# Reshaping a minibinder against SdhE

The binder covers a mostly helical surface of SdhE, an FAD assembly factor from Alphaproteobacteria, where hydrophobic side chains lie among charged ones, many of them acidic. All structures and binding outcomes here are computed predictions, and none comes from an assay.

Target sequence: MRSWRRGMKEMDLILGPFADTALAALSDADLDAYESLLSENDQDLYLWVTAVRDAPPEHVPILDTIRGSVTAMPR

Starting minibinder, 86 residues: MSEEERRARYERAAREILEEFRRRLRELLEEARGASPRALRRIRARGGIQFKAYALELNQVEEVPEDMREEFGRYFREFMAALAAQ

This is the structural model for those sequences.
Amino acid sequence: MRSWRRGMKEMDLILGPFADTALAALSDADLDAYESLLSENDQDLYLWVTAVRDAPPEHVPILDTIRGSVTAMPR
Amino acid sequence: MSEEERRARYERAAREILEEFRRRLRELLEEARGASPRALRRIRARGGIQFKAYALELNQVEEVPEDMREEFGRYFREFMAALAAQ
């Protein structure tokens, strides 16, 4: 039950819907920031995206954008 | 269960991940047909997300043959090359 696959679904819910609906609207600078964020360690990324841990300052603006998109998405 | 049966299960699980990833990338390439340079960049980013997601799934398989790991990476490299040729 507590498989890595469960953790993957949480990432997909947070990042997948953003990718499917919001990437077309991002400025080139925001897209650069998004790709930079995705290059980070997977465990760190999960903790930052879920707000369990403070993200490095360079990632905060794009994380705020992602959070806005996830809040707007249906479950 | 024999060692051979256990290995076959891992290979089948890995194969399913590879095929699903390949299907997703082909869908993105279809969207890329005639797309503007701006749209192509977004499609490239979506493919990168899929590569990361499926790589994480593949890493959960206990033993993945080296040739299947190479095949997985090759799908993404071919996807990137196809986008660049647009």

Each trial mutates the baseline, meaning the best design so far. Mutated positions always belong to the binder and lie in its second helix unless noted.

## Trial 1

Q: Binder Arg41 forms salt bridges with target Asp28, Asp32 and Glu35 and touches Leu31, while binder Leu56 rests on target Asp42. With p.Arg41Val and p.Leu56Met, how does predicted affinity compare?

A: It is lower, so the baseline stays. No reliable binding pose emerges. Valine cannot pair with the acidic cluster, a plausible cost, though either mutation could be responsible.

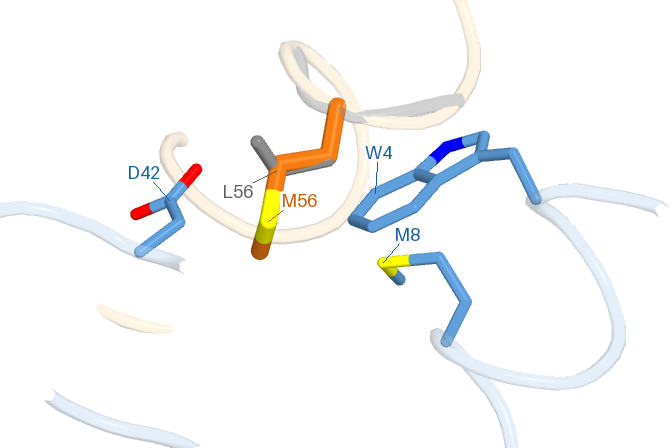
Mutation p.Leu56Met, laid onto the baseline pose near target Trp4, Met8 and Asp42, with the old side chain gray, the new one orange and target residues blue. In every panel, a dashed line is a polar contact in that particular model; the text goes by what most predictions agree on, which may be fewer bonds.

## Trial 2

Q: Binder Arg38 hydrogen-bonds to the target backbone at Ala24 and Leu26, and binder Leu56 contacts target Asp42. What is the predicted consequence of p.Arg38Glu with p.Leu56Val?

A: Reduced binding, and the baseline is kept. The variant's placement is uncertain. Glutamate cannot donate hydrogen bonds to backbone carbonyls and brings negative charge to an acidic region, which may matter more than shortening residue 56.

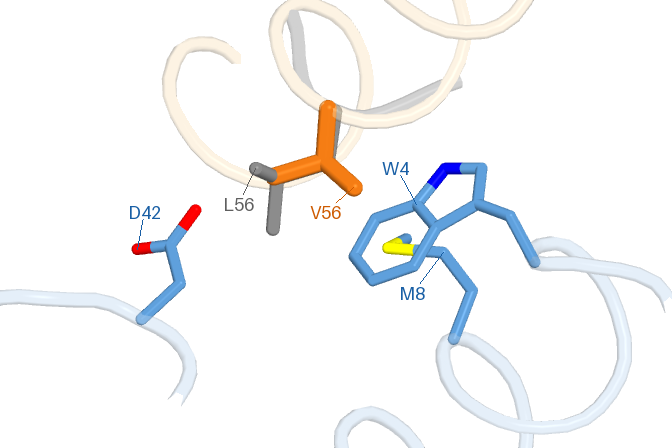
Mutation p.Leu56Val, overlaid on the baseline pose near target Trp4, Met8 and Asp42.

## Trial 3

Q: Binder Arg24, in the first helix, pairs with target Asp20. Binder Arg42 contacts target Leu23, Ala24, Leu31, Asp28 and the Leu26 backbone; binder Arg46 lies on target Leu23; binder Gln60 grazes target Trp4. Do p.Arg24Lys, p.Arg42Tyr, p.Arg46Glu and p.Gln60Asn together make modelled binding stronger or weaker?

A: Weaker, leaving the baseline unchanged. No dependable pose results. Losing positive charge near target Asp20 and Asp28 is a possible cause, but the mutations cannot be judged separately.

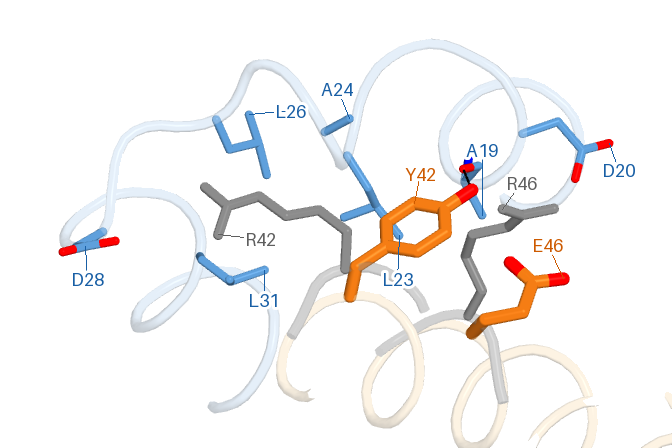
Mutations p.Arg42Tyr and p.Arg46Glu beside target Asp20, Leu23, Ala24, Asp28 and Leu31.

## Trial 4

Q: Binder Arg41 spans target Asp28, Leu31, Asp32 and Glu35. Does p.Arg41Gly alone retain less predicted affinity than the baseline?

A: Yes, it retains less and is set aside. The complex cannot be modelled with confidence. Glycine offers neither salt bridges nor packing against target Leu31, and it probably loosens the helix too.

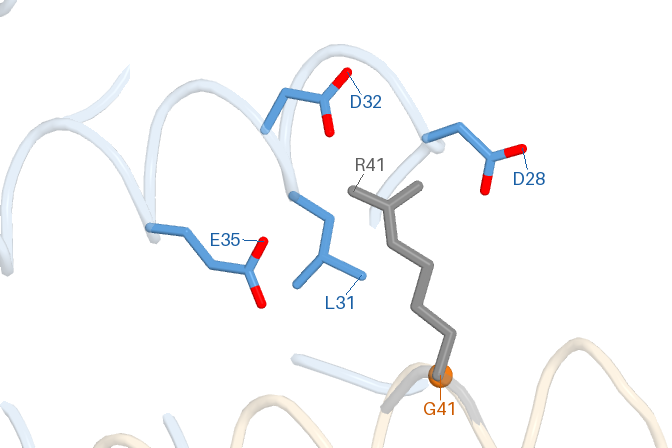
Mutation p.Arg41Gly, overlaid on the baseline pose near target Asp28, Leu31, Asp32 and Glu35.

## Trial 5

Q: Binder Arg41 and Arg42 both touch target Leu31 and pair with nearby acids. Binder Ala45 only brushes target Leu23, Leu31 and Glu35, as binder Ala53 does target Met8. Imagine p.Arg41Met, p.Arg42Val, p.Ala45Ile and p.Ala53Tyr together. How does predicted affinity compare?

A: It is higher, and this becomes the baseline. Met41 and Val42 pack against target Leu31, Ile45 reaches target Leu23, Leu31, Tyr34 and Glu35, and Tyr53 meets target Asp12. Added hydrophobic packing seems to outweigh the lost salt bridges, though no single mutation can take the credit.

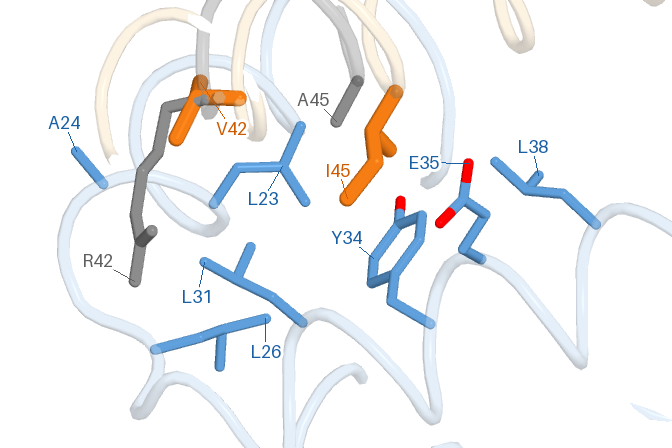
Mutations p.Arg42Val and p.Ala45Ile among target Leu23, Ala24, Leu31, Tyr34 and Glu35.

## Trial 6

Q: Binder Arg46 now forms a salt bridge with target Asp20, and binder Tyr53 leans on target Asp12. What do p.Arg46Gln and p.Tyr53Phe do to computed binding?

A: They reduce it, so the baseline stands. The pose is unresolved. One mutation removes a charge and the other a hydroxyl, and either may have suited its neighbouring aspartate.

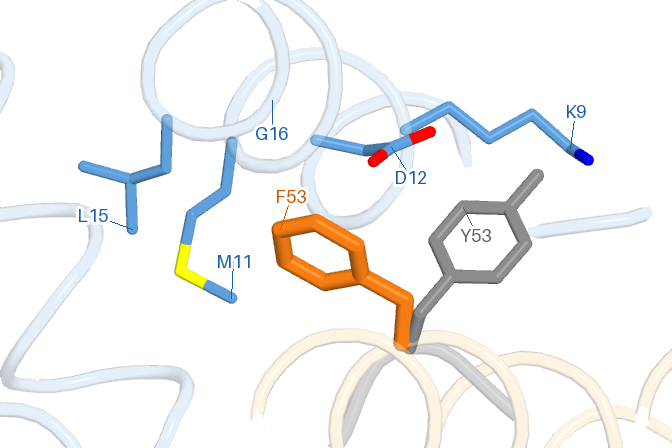
Mutation p.Tyr53Phe near target Met11, Asp12 and Leu15.

## Trial 7

Q: Binder Met41 touches target Leu31, and binder Tyr53 touches target Asp12. Is predicted binding stronger or weaker with p.Met41Ile and p.Tyr53Glu?

A: Weaker, and neither mutation is kept. No convincing arrangement is found. Glu53 could repel target Asp12, while the branched Ile41 may lack methionine's flexible reach.

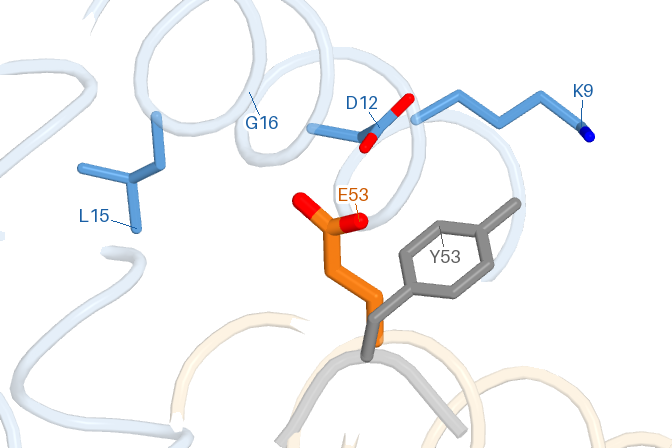
Mutation p.Tyr53Glu near target Lys9, Asp12 and Leu15.

## Trial 8

Q: Binder Val42 sits against target Leu31. Does p.Val42Met retain less predicted affinity?

A: Yes, far less, and Val42 stays. With no trustworthy pose, contacts cannot explain the drop. Hydrophobicity alone appears insufficient: compact valine may fit where methionine crowds its neighbours without offering the original arginine's polar bonds.

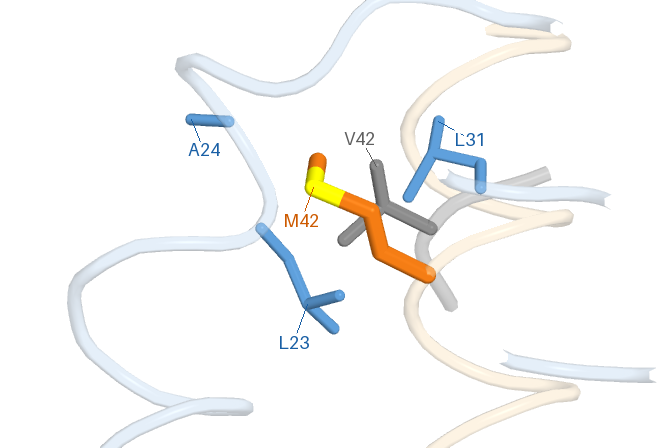
Mutation p.Val42Met beside target Leu23, Ala24 and Leu31.

## Trial 9

Q: Binder Arg38 bonds to the target backbone at Ala24 and Leu26 and now also pairs with Asp28. Binder Ile45 nestles among target Leu23, Leu31, Tyr34 and Glu35. How does expected affinity compare after p.Arg38His and p.Ile45Arg?

A: It is lower, so the baseline holds. The binder has no clear placement. Histidine is shorter than arginine and mostly neutral, while Arg45 would push a charge into a largely hydrophobic patch. Either could hurt.

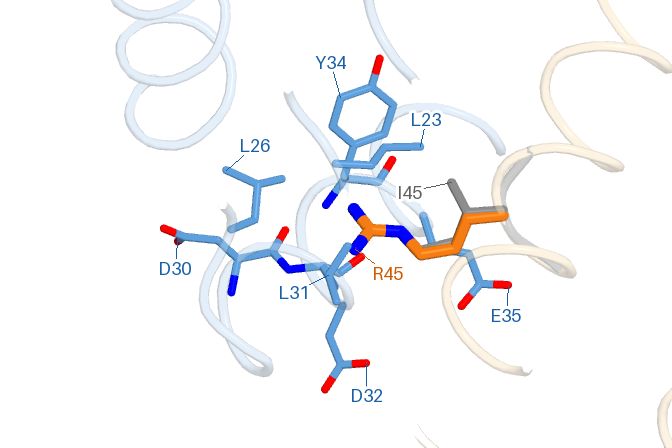
Mutation p.Ile45Arg, overlaid on the baseline pose near target Leu23, Leu31, Tyr34 and Glu35.

## Trial 10

Q: Binder Arg38 engages target Ala24, Leu26 and Asp28, while binder Leu56 now lies against both target Met8 and Asp42. What is the predicted effect of p.Arg38Val with p.Leu56Met?

A: Greatly reduced binding, and the variant is dropped. Its pose is unreliable. Valine can supply none of arginine's side-chain hydrogen bonds or charge, a likely cost, although Met56 may contribute.

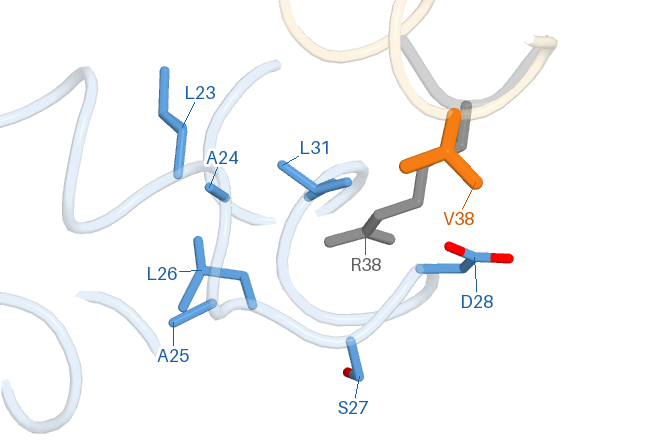
Mutation p.Arg38Val, overlaid on the baseline pose near target Ala24, Leu26 and Asp28.

## Trial 11

Q: Binder Ile45 packs with target Leu23, Leu31, Tyr34 and Glu35. Does p.Ile45Asn make modelled binding stronger or weaker?

A: Much weaker, so the baseline remains. No well-defined complex emerges. The two side chains are similar in size, which points to polarity: an amide is costly to bury against leucines. Asparagine also supports helices poorly.

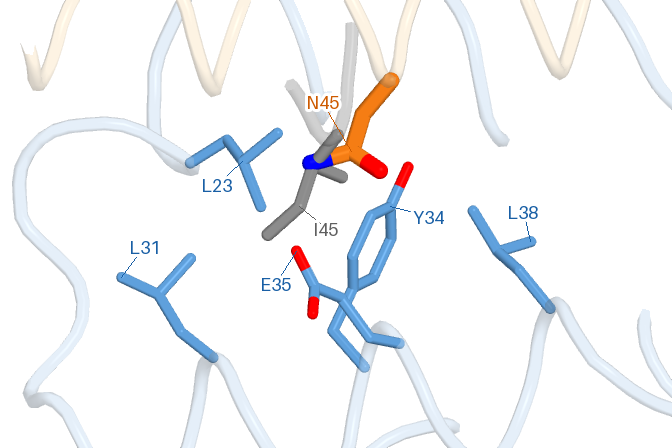
Mutation p.Ile45Asn among target Leu23, Leu31, Tyr34 and Glu35.

## Trial 12

Q: Binder Glu57 originally contacted target Arg5 and Met8 but has no stable partner in the current baseline. Does p.Glu57Ala retain less predicted affinity?

A: No, it holds more and becomes the baseline. Ala57 packs against target Trp4 and Met8, and the pose shifts. The binder's first helix gains contacts: Glu16 hydrogen-bonds to target Trp4, Ile17 packs on that same residue, and Glu20 pairs with target Arg5. Meanwhile, binder Arg38 releases the target's Ala24 backbone, and binder Met41 and Val42 leave target Leu31. A small, neutral side chain probably lets the target's first helix settle closer.

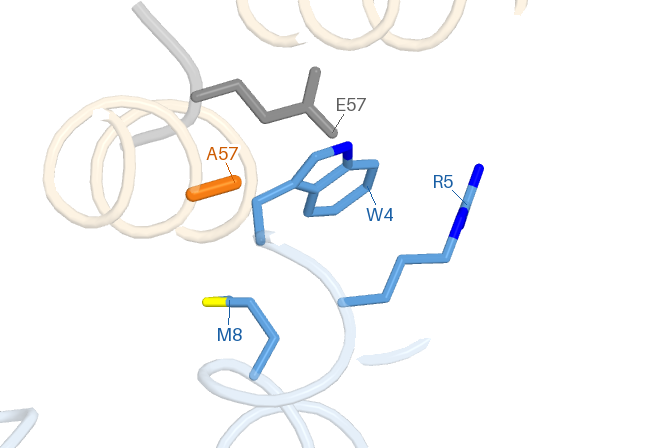
Mutation p.Glu57Ala beside target Trp4, Arg5 and Met8.

## Trial 13

Q: Binder Arg24 now only skims target Pro17, and binder Ile45 contacts target Leu23, Leu31 and Glu35. How does predicted affinity compare with p.Arg24Asn and p.Ile45Leu?

A: It is lower, and the baseline is retained. Asn24 makes no lasting contact, while Leu45 trades target Leu23 for Tyr34. Binder Arg38, Met41 and Tyr54 gain contacts with target Ala24, Leu31 and Trp4, respectively. However, binder Lys52 and Tyr53 leave target Leu15, and Tyr53 loses a hydrogen bond to target Asp12. Leucine's different branching may unsettle the fit, though its effect is not isolated.

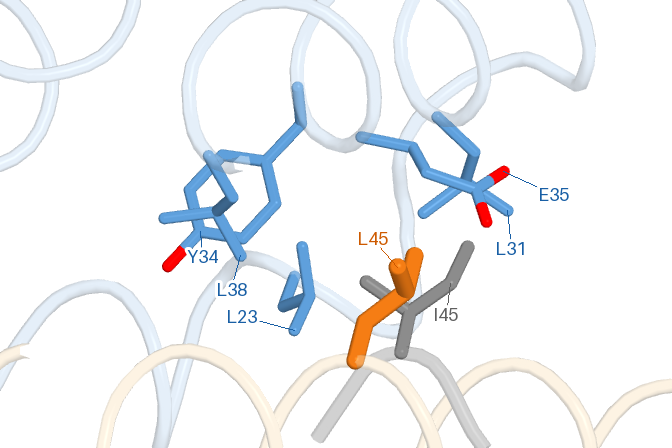
Mutation p.Ile45Leu among target Leu23, Leu31, Tyr34 and Glu35.

## Trial 14

Q: Binder Arg9, in the first helix, has no consistent target contact. Binder Arg38 holds the target's Leu26 backbone and Asp28. What do p.Arg9Gln and p.Arg38Pro mean for computed binding?

A: It is sharply reduced, so the baseline stays. No credible pose is found. Pro38 is the likelier cause, since it removes arginine's polar bonds and constrains the backbone.

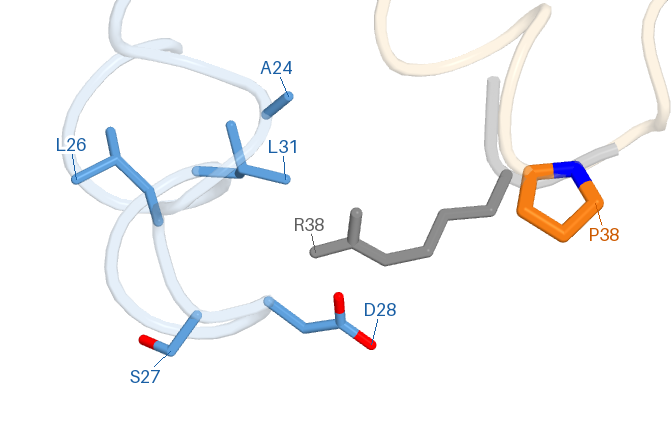
Mutation p.Arg38Pro, overlaid on the baseline pose near target Ala24, Leu26 and Asp28.

## Trial 15

Q: Binder Ile45 touches target Leu23, Leu31 and Glu35, and binder Leu56 touches target Met8, Met11, Asp42 and Tyr46. Is predicted binding stronger or weaker with p.Ile45Val and p.Leu56Ile?

A: Stronger, and both enter the baseline. Val45 contacts target Leu23, Tyr34 and Glu35, while Ile56 keeps leucine's partners. Binder Arg38 regains the target's Ala24 backbone and binder Met41 returns to target Leu31, although binder Lys52 and Gln60 lose target Leu15 and Trp4, respectively. The smaller valine may let this end of the helix sit closer, but Ile56 could also contribute.

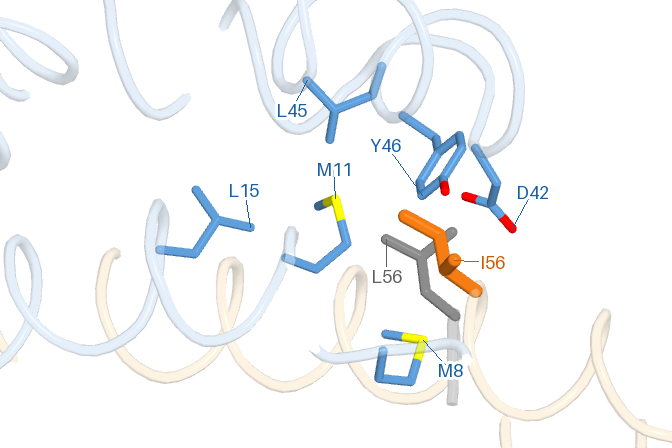
Mutation p.Leu56Ile among target Met8, Met11, Asp42 and Tyr46.

## Trial 16

Q: Binder Ala55 lightly touches target Asp42, and binder Gly73, in the third helix, makes no steady target contact. Does combining p.Ala55Ser and p.Gly73Asp leave less predicted affinity?

A: No, it gives more, and the pair is carried forward. Ser55 hydrogen-bonds to target Asp42, and binder Asn59 now does too. Asp73 still has no target partner. Serine's small hydroxyl, well suited to a carboxylate, is the more evident explanation, though an indirect effect of Asp73 remains possible.

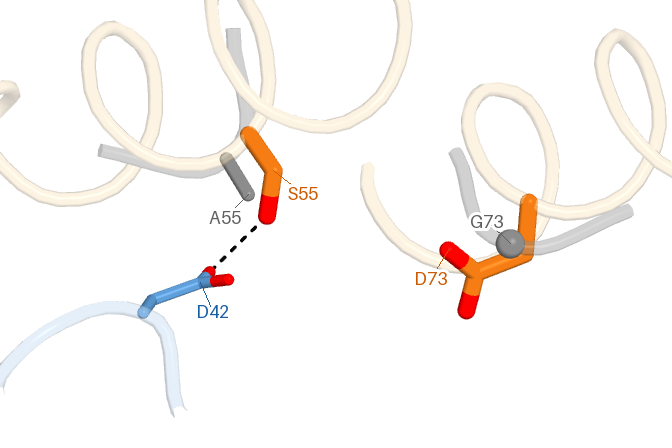
Mutations p.Ala55Ser and p.Gly73Asp, shown with target Asp42.

## Trial 17

Q: Binder Val45 now contacts target Leu23, Leu31, Tyr34 and Glu35. Imagine a version differing only by p.Val45Ile. How does predicted affinity compare?

A: It is lower, so Val45 stays. Ile45 misses target Tyr34, and binder Met41 loses target Asp28, although binder Tyr53 gains target Leu15. Isoleucine served in earlier baselines, but here its extra carbon seems to spoil a close fit.

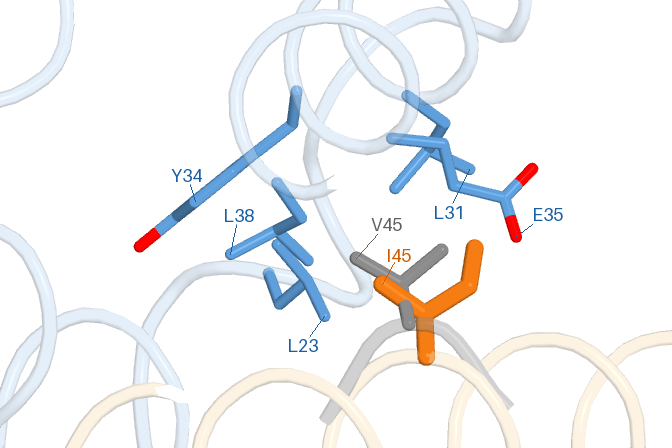
Mutation p.Val45Ile among target Leu23, Leu31, Tyr34 and Glu35.

## Trial 18

Q: Binder Val42 packs against target Leu23 and Ala24. Binder Tyr53 covers target Met8, Met11 and Asp12 and hydrogen-bonds to that aspartate. What is the predicted consequence of p.Val42Ala with p.Tyr53Ala?

A: Greatly reduced binding, so neither is kept. Ala42 scarcely reaches target Leu23, and Ala53 retains only target Met8. Binder Tyr54 picks up target Met8, but binder Ile56 and Ala57 lose it, and binder Val45 leaves target Leu31. The truncations probably leave gaps that loosen neighbouring contacts, though their separate costs are unknown.

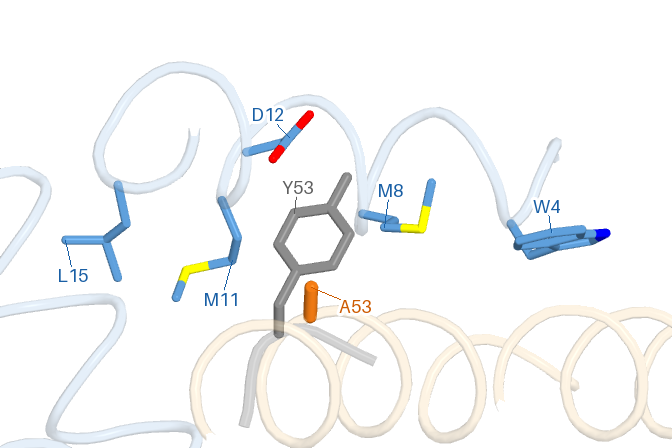
Mutation p.Tyr53Ala near target Met8, Met11, Asp12 and Leu15.

## The resulting design

The best design comes from trial 16. It has a confidently modelled interface and is predicted to bind far better than the starting binder.

Final sequence: MSEEERRARYERAAREILEEFRRRLRELLEEARGASPRALMVIRVRGGIQFKYYSIALNQVEEVPEDMREEFDRYFREFMAALAAQ

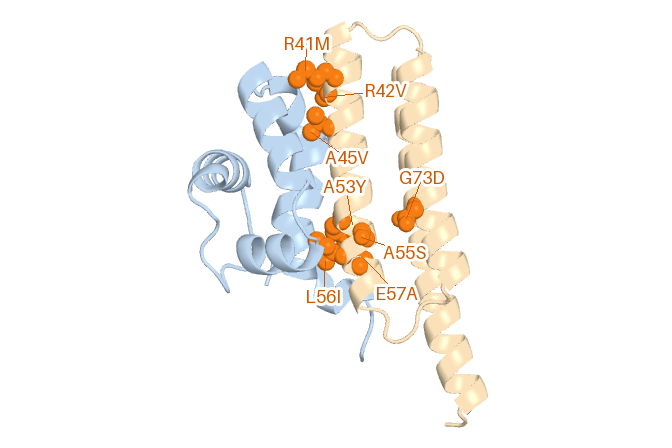
The final complex, with the target pale blue, the binder pale orange and side chains that differ from the start as orange spheres.

## What SdhE wants from a binder

The predictions favor a closely fitted hydrophobic stripe along the binder's second helix. Flexible Met41 and compact Val42 and Val45 cover the patch around target Leu23, Leu31 and Tyr34, and binder Ile49, never mutated, extends it to target Leu15 and Leu38. Further along, binder Tyr53 combines a ring for target Met8 and Met11 with a hydroxyl for Asp12. Binder Ile56 packs between target Met8 and Tyr46, while small Ala57 accommodates target Trp4.

Around this stripe, the models favor complementary polar groups. Binder Arg38 holds the target backbone at Ala24 and Leu26 and pairs with Asp28. Binder Arg44 and Arg46 meet target Glu35 and Asp20, and binder Lys52, Ser55 and Asn59 surround target Asp42. Binder Glu16, Ile17 and Glu20 engage target Trp4 and Arg5.

Single mutations argue against glycine at binder position 41, methionine at 42, asparagine at 45 and glutamate at 57, and for valine over isoleucine at 45 in the final setting. Replacing binder Arg38, Arg46 or Tyr53 also looks unfavorable in the predictions, though each is tested only alongside other mutations.